# A nanobody interface on RNA polymerase subunit Rpo8

The surface covered by the nanobody is a stretch of β-strands with adjoining loops on Rpo8, a subunit of the DNA-directed RNA polymerase of Thermoprotei. It is largely hydrophobic, with polar and charged groups among the aliphatic side chains. All structures here are modelled, and every verdict on binding is a prediction drawn from them, not a measurement.

Target sequence: MSIKVGPNNVVYEGVVKNVEKSLIPQVLIVTVESPDIKTTFDIHKMLKNFEVNDRVRITISKVRPNFKEGVDLVMKGYIVSKKVGEGIYKLIISLWGFLLIVESKSDAIYNLFDYMDEIYFKVEVI

Starting nanobody sequence: EVQLVESGGGLVQPGGSLRLSCAASGGTFSTLAMGWFRQAPGKEREFVAAIRVLIGSTAYADSVKGRFTISADNSKNTAYLQMNSLKPEDTAVYYCAKQDYNFGTDWGQGTLVTVSS

Predicted starting complex, target first:
């Protein structure tokens, strides 16, 4: 498990496993798989700078992270739901109309963030 | 297997209203979005409205903004399309769609809406 947990953020790596069209026009649904973590999120198709099988680093942070403008994907959002079931800790995050879902077998990400916390979501290609 | 059952279509005069319903059954409710599309005779299927069921955010085609409202009732696994101020141009077969993450899109059989005087 390659998750790194700080006081205000979590950072983990994964592989882009799927990119498919949303029912919402111009929007893609991206699935990133990591050891024990599945991350699913919306992105506008013009902002996608990665392909299936790319390795990415994901940051979810209460404070604005450093990022490379024009290169890194960074979006603001807030926690809208926290759920636990069947050994899975699930965070549902609104990216101001777009969706981010983080599902983990570990409670590390789940325990850092509370309902209505404002967060930043960053995706870096590595 | 997920089944989508549309209802509420029919004949209505211009300026009238209809509410379409789309009940989802079967499978696990892991829905990312539910939506409505329509197809008029001789035309391609076009997007009407969608809702992110888990967060409630909505999107609409420009041609229906201000007249149509999509909503969802999680307790009934049902999406609704409230159609107000209907115009003859809204005449079409309306299809419900459901999209689950990593599992693709399921479509209903369609319900006919006819707007005519």

Numbering is sequential along each chain and follows no antibody scheme. In the starting model, the target's Leu23–Pro25 loop rests against the nanobody's framework and the bases of its complementarity-determining regions (CDRs), while CDR2 covers the target's Gly97 and Leu99. Each variant is made from the running best and compared with it.

## CDR1 against the target's strands

The first change, p.Leu32Arg, replaces a CDR1 leucine that only grazes the target's Leu99 and Ile101. The modelled interface improves, and the variant becomes the running best. Arg32 lies against the target's Ile29 and Leu99 and forms a salt bridge with its Asp42. Arginine probably suits this spot because its aliphatic stem can cover hydrophobic residues while its tip reaches the carboxylate. Contacts also shift elsewhere: the binder's Ile55 and Ala59 gain the target's Val80 and Ile24, respectively, while its Ala33, Gln99 and Tyr101 each give up some packing.

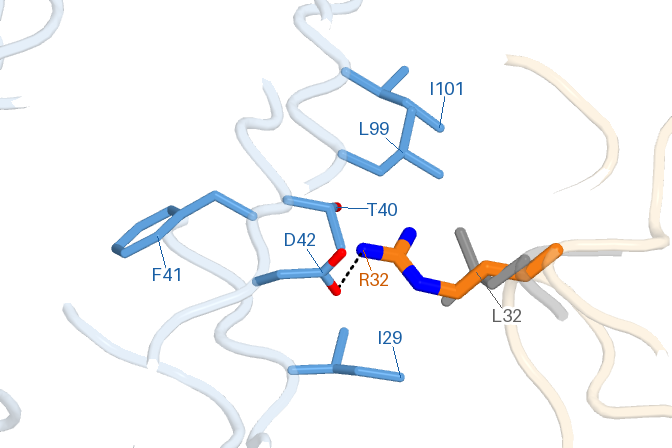
The p.Leu32Arg change near the target's Ile29, Asp42 and Leu99, with the old side chain gray, the new one orange and target residues blue. Throughout, dashed lines are the polar contacts of just the one model drawn; the text follows the consensus of the predictions, so the two can differ.

The next variant combines p.Arg32Asp, at the residue now paired with the target's Asp42, and p.Thr105Asp, at a CDR3 residue that brushes the target's Leu23. The predicted loss is large, and the model cannot place the nanobody reliably. Asp32 would bring a negative charge toward Asp42, and Asp105 would put another beside a hydrophobic side chain. Either could be responsible.

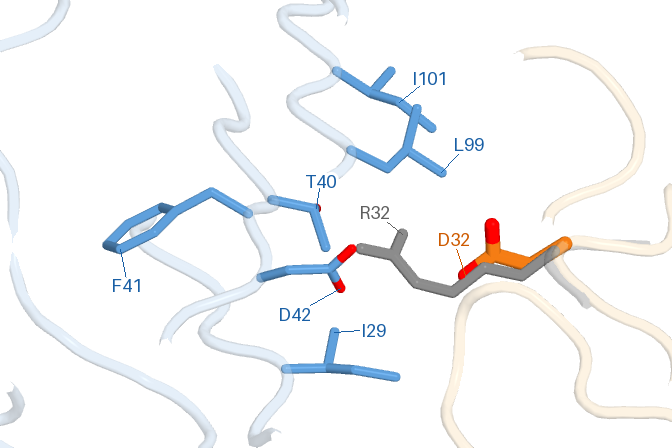
The p.Arg32Asp change, superposed on the earlier pose, with the target's Ile29, Asp42 and Leu99.

## The CDR2 and CDR3 contacts

In CDR2, p.Ile55Pro replaces a residue seated against the target's Val80, Ser94, Gly97 and Leu99. This is predicted to impair binding severely, and no dependable pose emerges. Proline has less reach than isoleucine and restricts the backbone, so it may both vacate the patch and distort the loop.

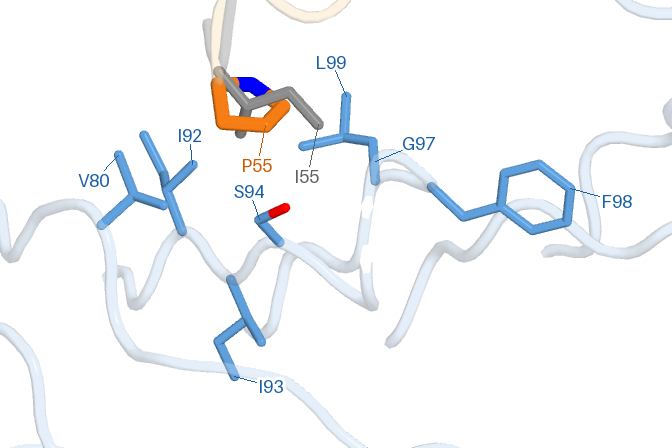
The p.Ile55Pro change, superposed on the earlier pose, with the target's Val80, Ser94, Gly97 and Leu99.

The CDR3 change p.Tyr101Lys removes a ring that leans on the target's Ile101. The prediction is essentially unchanged, and the running best keeps its tyrosine. Lys101 finds no lasting partner, which suggests that the ring's contact contributes little.

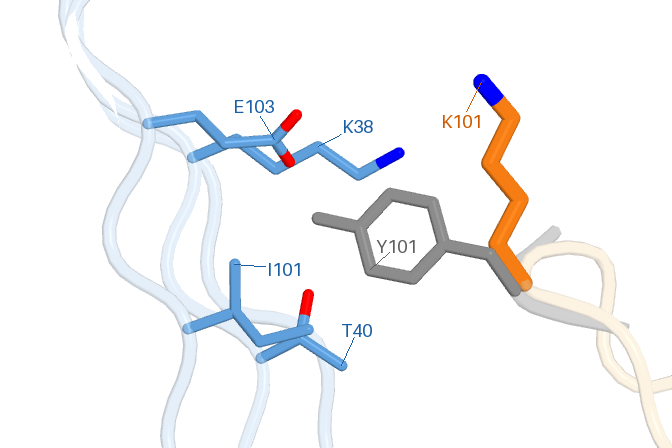
The p.Tyr101Lys change beside the target's Lys38, Thr40, Ile101 and Glu103.

Two CDR2 changes follow together: p.Ala50Gly, at a residue touching the target's Ile24, and p.Ile55Leu, at the residue covering its Val80 and Leu99. The modelled interface deteriorates sharply, leaving the pose uncertain. Glycine removes a methyl group and loosens the backbone, while leucine keeps the volume of isoleucine but moves its branch point. The site may demand a close fit, although the effects cannot be separated.

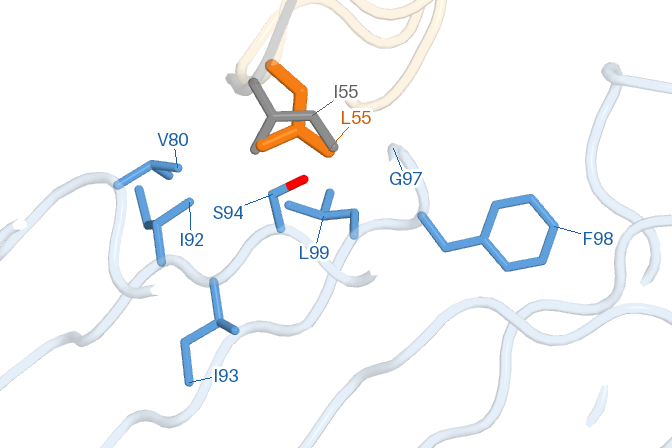
The p.Ile55Leu change near the target's Val80, Ser94, Gly97 and Leu99.

In CDR3, p.Gln99Leu is paired with p.Asn102Trp. The binder's Gln99 hydrogen-bonds to the backbone of the target's Lys21 and Leu23 and rests on its Ser22 and Leu23, whereas Asn102 hardly reaches the target's Lys38. A large predicted loss follows, with no reliable placement. Leucine cannot make the amide's hydrogen bonds, which is a plausible cause, though the bulky tryptophan may contribute.

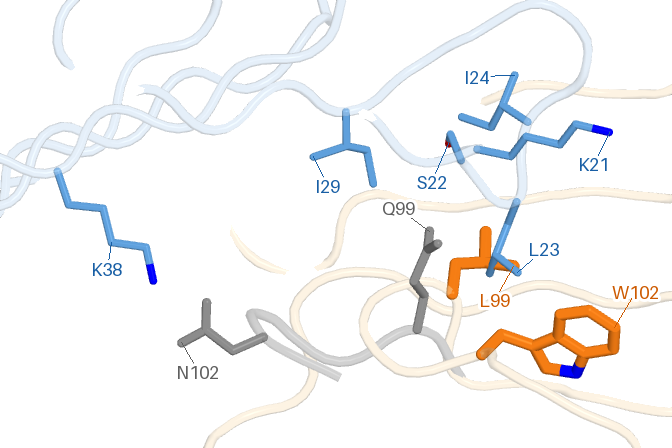
The p.Gln99Leu and p.Asn102Trp changes, superposed on the earlier pose, with the target's Lys21, Ser22, Leu23 and Lys38.

Another variant joins p.Arg52Ser to p.Tyr101Arg. In the running best, the binder's Arg52 forms a salt bridge with the target's Asp42, hydrogen-bonds to the Gly97 backbone and lies against Phe98; the binder's Tyr101 contacts the target's Ile101. The pair is predicted to impair binding greatly. Ser52 merely skims the target's Leu99, Arg101 only brushes its Thr40, and the binder's Ala50 loses the target's Ile24. Since lysine is tolerated at binder position 101, the shortening at position 52 is the likelier cause.

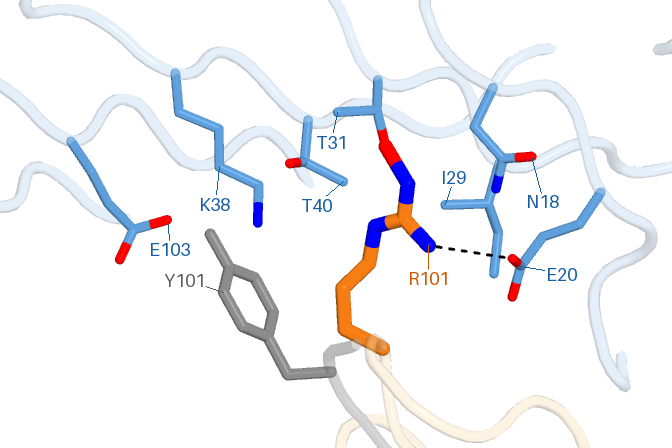
The p.Tyr101Arg change near the target's Glu20, Lys38, Thr40 and Glu103.

## The rim and centre of the site

The CDR1 change p.Phe29Ser affects a residue with no persistent target contact. Predicted binding stays level, and the change is not retained. Serine likewise has no partner, so this position appears to lie outside the interface, although the binder's Gln99 regains the target's Ile29.

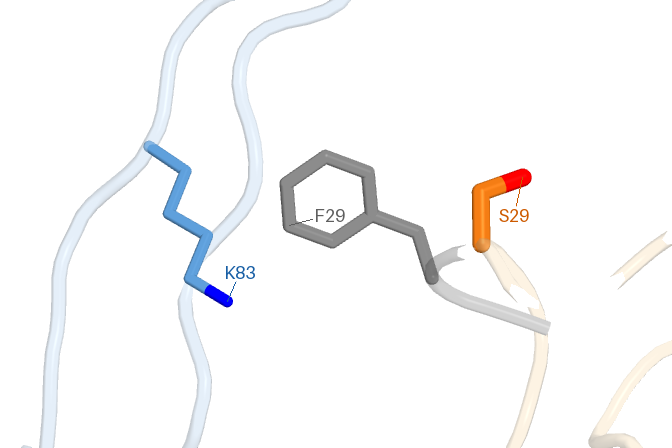
The p.Phe29Ser change with the target's Lys83.

With p.Gln99Thr, the glutamine bonded to the backbone of the target's Lys21 and Leu23 is changed on its own. The modelled interface deteriorates drastically, and no pose is trustworthy. Threonine is polar but short and β-branched, so the position probably needs glutamine's reach as well as its hydrogen-bonding groups.

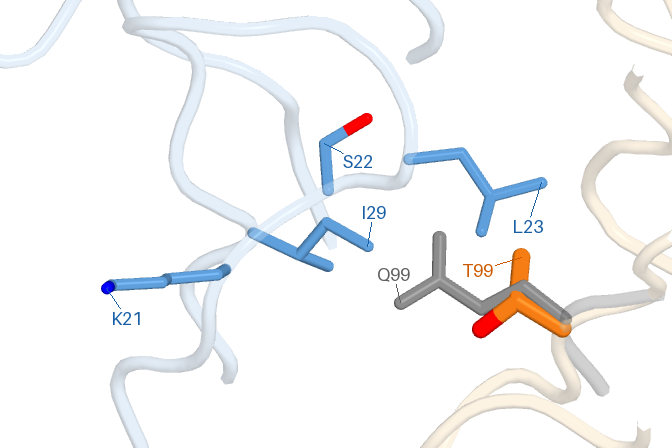
The p.Gln99Thr change, superposed on the earlier pose, with the target's Lys21, Ser22, Leu23 and Ile29.

The change p.Asn102Ser shortens the CDR3 residue that grazes the target's Lys38. There is neither a predicted gain nor a predicted loss, and the running best stands. Ser102 makes an equally marginal contact with the target's Glu20, as might be expected at an exposed edge.

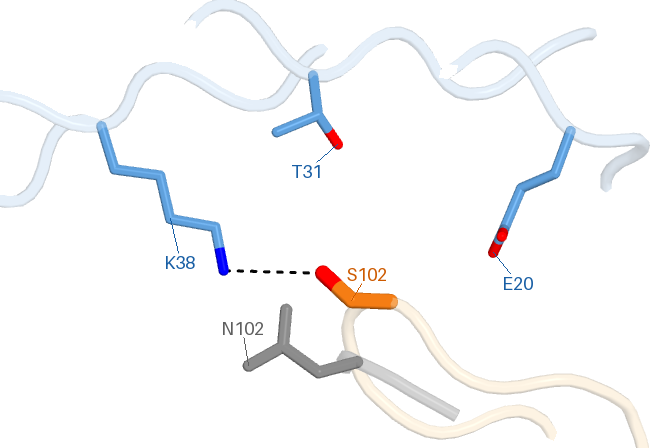
The p.Asn102Ser change near the target's Glu20, Thr31 and Lys38.

Back in CDR2, p.Ile55Tyr puts a ring where isoleucine meets the target's Val80, Ser94, Gly97 and Leu99. The result is a steep predicted loss without a settled pose. Tyrosine is probably too large for the space. Together with the proline and leucine variants, this suggests that the shape of isoleucine matters.

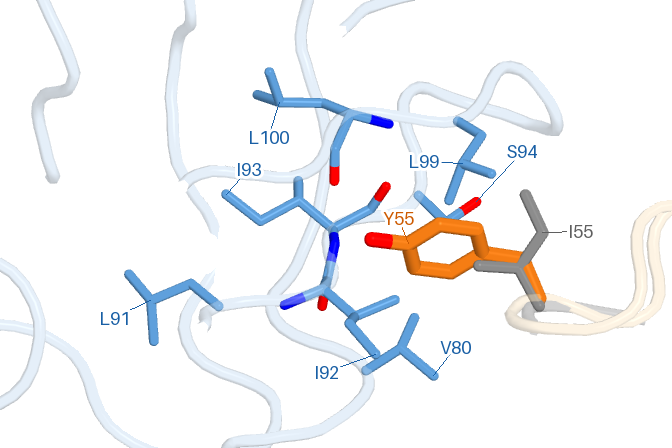
The p.Ile55Tyr change, superposed on the earlier pose, with the target's Val80, Ile92, Ser94 and Leu99.

The adjacent changes p.Tyr101Met and p.Asn102Phe replace residues that, respectively, rest on the target's Ile101 and skim its Lys38. The modelled interface is about as good as before, and neither is carried forward. Met101 keeps the contact with the target's Ile101, and Phe102 spreads over its Lys38, Thr40 and Glu103. The binder's Arg32 also gains a hydrogen bond to the target's Thr40, and its Arg52 and Gln99 add packing. These extra contacts bring no net advantage, perhaps because the new ring covers a polar surface.

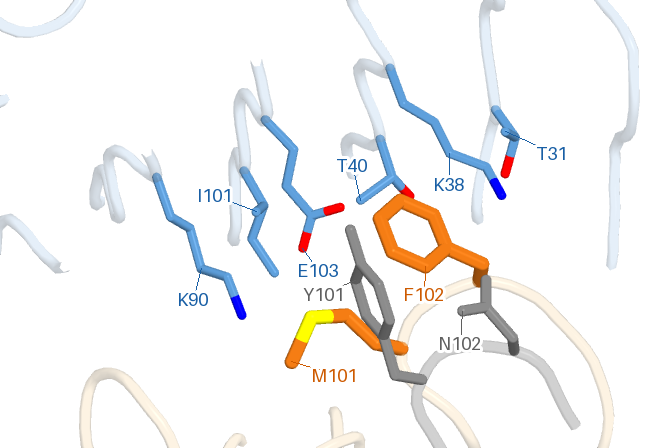
The p.Tyr101Met and p.Asn102Phe changes near the target's Lys38, Thr40, Ile101 and Glu103.

Next, p.Leu54Tyr alters a CDR2 residue lying on the target's Ile92 and Leu99, while p.Gln99Phe replaces the amide bonded to the target's loop backbone. Together they are predicted to impair binding heavily, and the nanobody's placement becomes unreliable. Phenylalanine cannot supply those hydrogen bonds, in keeping with the other variants at binder position 99. The effect of Tyr54 itself remains unknown.

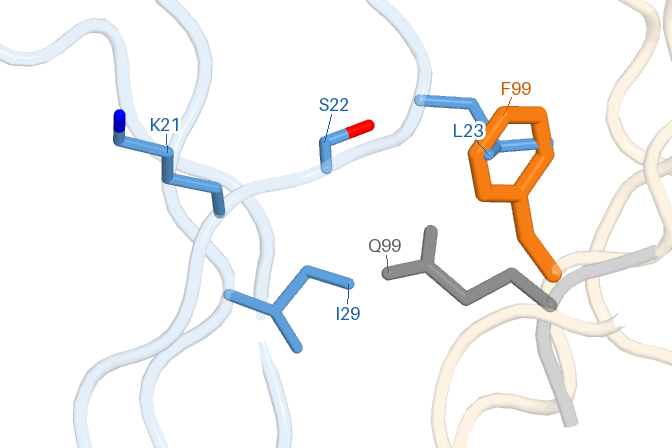
The p.Gln99Phe change, superposed on the earlier pose, with the target's Lys21, Ser22, Leu23 and Ile29.

The change p.Tyr101Leu again replaces the ring that rests on the target's Ile101. It yields a predicted gain and enters the running best. Leu101 makes only glancing contact with the target's Ile101, so the contacts do not explain the improvement.

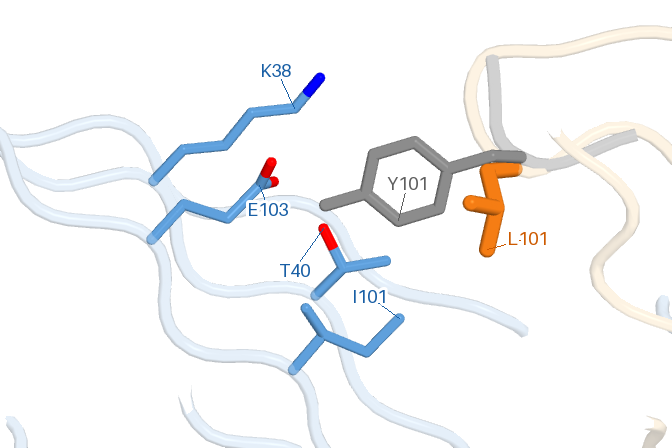
The p.Tyr101Leu change beside the target's Lys38, Thr40, Ile101 and Glu103.

## Around the target's Leu23 and Ile24

One variant couples p.Ala33Thr, at a CDR1 residue just touching the target's Leu23, with p.Arg52Tyr, at the arginine that engages its Asp42, Gly97 and Phe98. The modelled interface improves, and both changes are carried forward. Thr33 sits against the target's Leu23, while Tyr52 contacts its Ile24, Phe98 and Leu99 and hydrogen-bonds to Asp42. The binder's Phe103 gains the target's Thr40, whereas its Phe47, Ile55 and Gln99 lose packing on the target's Leu23, Gly97 and Ser22, respectively. Tyrosine may fit because it covers hydrophobic surface while still serving the carboxylate, whose charge Arg32 balances. Threonine may fill spare room, and neither change can be credited alone.

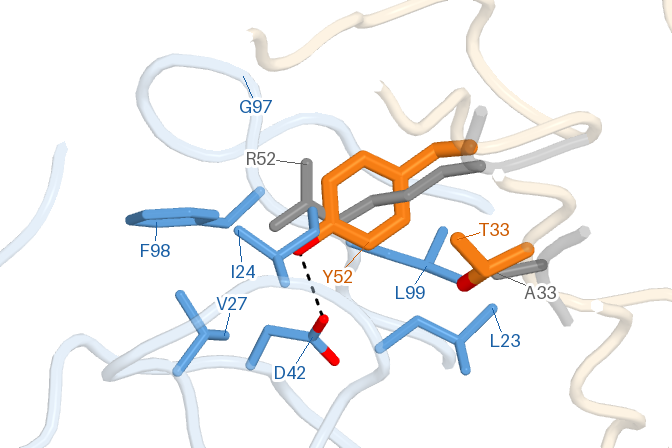
The p.Ala33Thr and p.Arg52Tyr changes among the target's Leu23, Ile24, Asp42, Phe98 and Leu99.

The pair p.Tyr52Ala and p.Ala59Val replaces that tyrosine, which spans the target's Ile24, Asp42, Phe98 and Leu99, and an alanine that also touches Ile24. This is predicted to impair binding, so the running best is retained. Val59 still meets the target's Ile24, but Ala52 has no stable contact. The binder's Phe47 and Ala50 lose Ile24 and its Phe103 loses the target's Thr40, although its Ile55 and Gln99 recover their earlier packing. As with serine, a small residue at position 52 probably leaves a gap, though an effect of valine cannot be excluded.

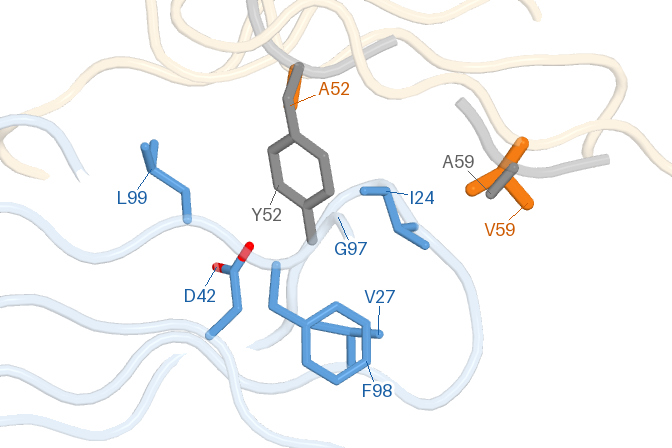
The p.Tyr52Ala and p.Ala59Val changes near the target's Ile24, Asp42, Phe98 and Leu99.

## The assembled interface

The best design overall carries p.Leu32Arg, p.Ala33Thr, p.Arg52Tyr and p.Tyr101Leu. Its interface is modelled with confidence, and its predicted binding is far better than that of the starting nanobody.

Final sequence: EVQLVESGGGLVQPGGSLRLSCAASGGTFSTRTMGWFRQAPGKEREFVAAIYVLIGSTAYADSVKGRFTISADNSKNTAYLQMNSLKPEDTAVYYCAKQDLNFGTDWGQGTLVTVSS

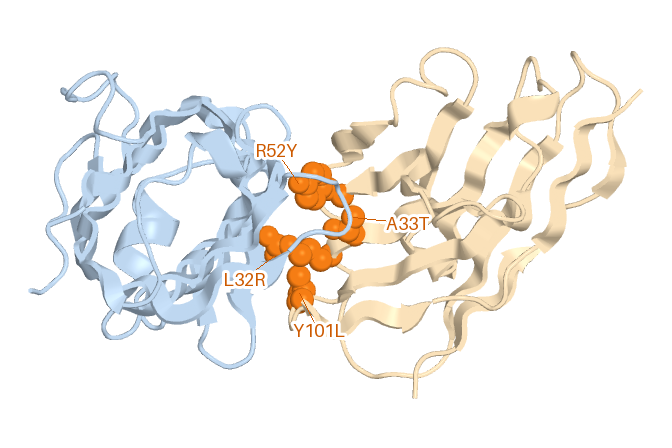
The final complex, with the target pale blue, the nanobody pale orange and the side chains that differ from the start as orange spheres.

The predictions favor a binder that meets the target's Asp42 and the hydrophobic residues around it together. Arginine at binder position 32 does this, as does a large hydrogen-bond donor at position 52, where tyrosine accompanied by Thr33 fares best. They also favor glutamine at binder position 99, for the backbone of the target's Lys21 and Leu23, and isoleucine at position 55, for its Val80, Ser94 and Leu99. The binder's Phe37, Phe47, Ala50, Leu54, Ser57, Ala59, Ala97 and Phe103 complete the modelled interface, although their individual importance is untested.

Binder positions 29, 101 and 102 are more permissive, with leucine preferred at 101 for reasons that remain unclear. The predictions argue against a small residue at position 52, against replacing Ile55 or Gln99, and against placing acidic residues at positions 32 and 105 together.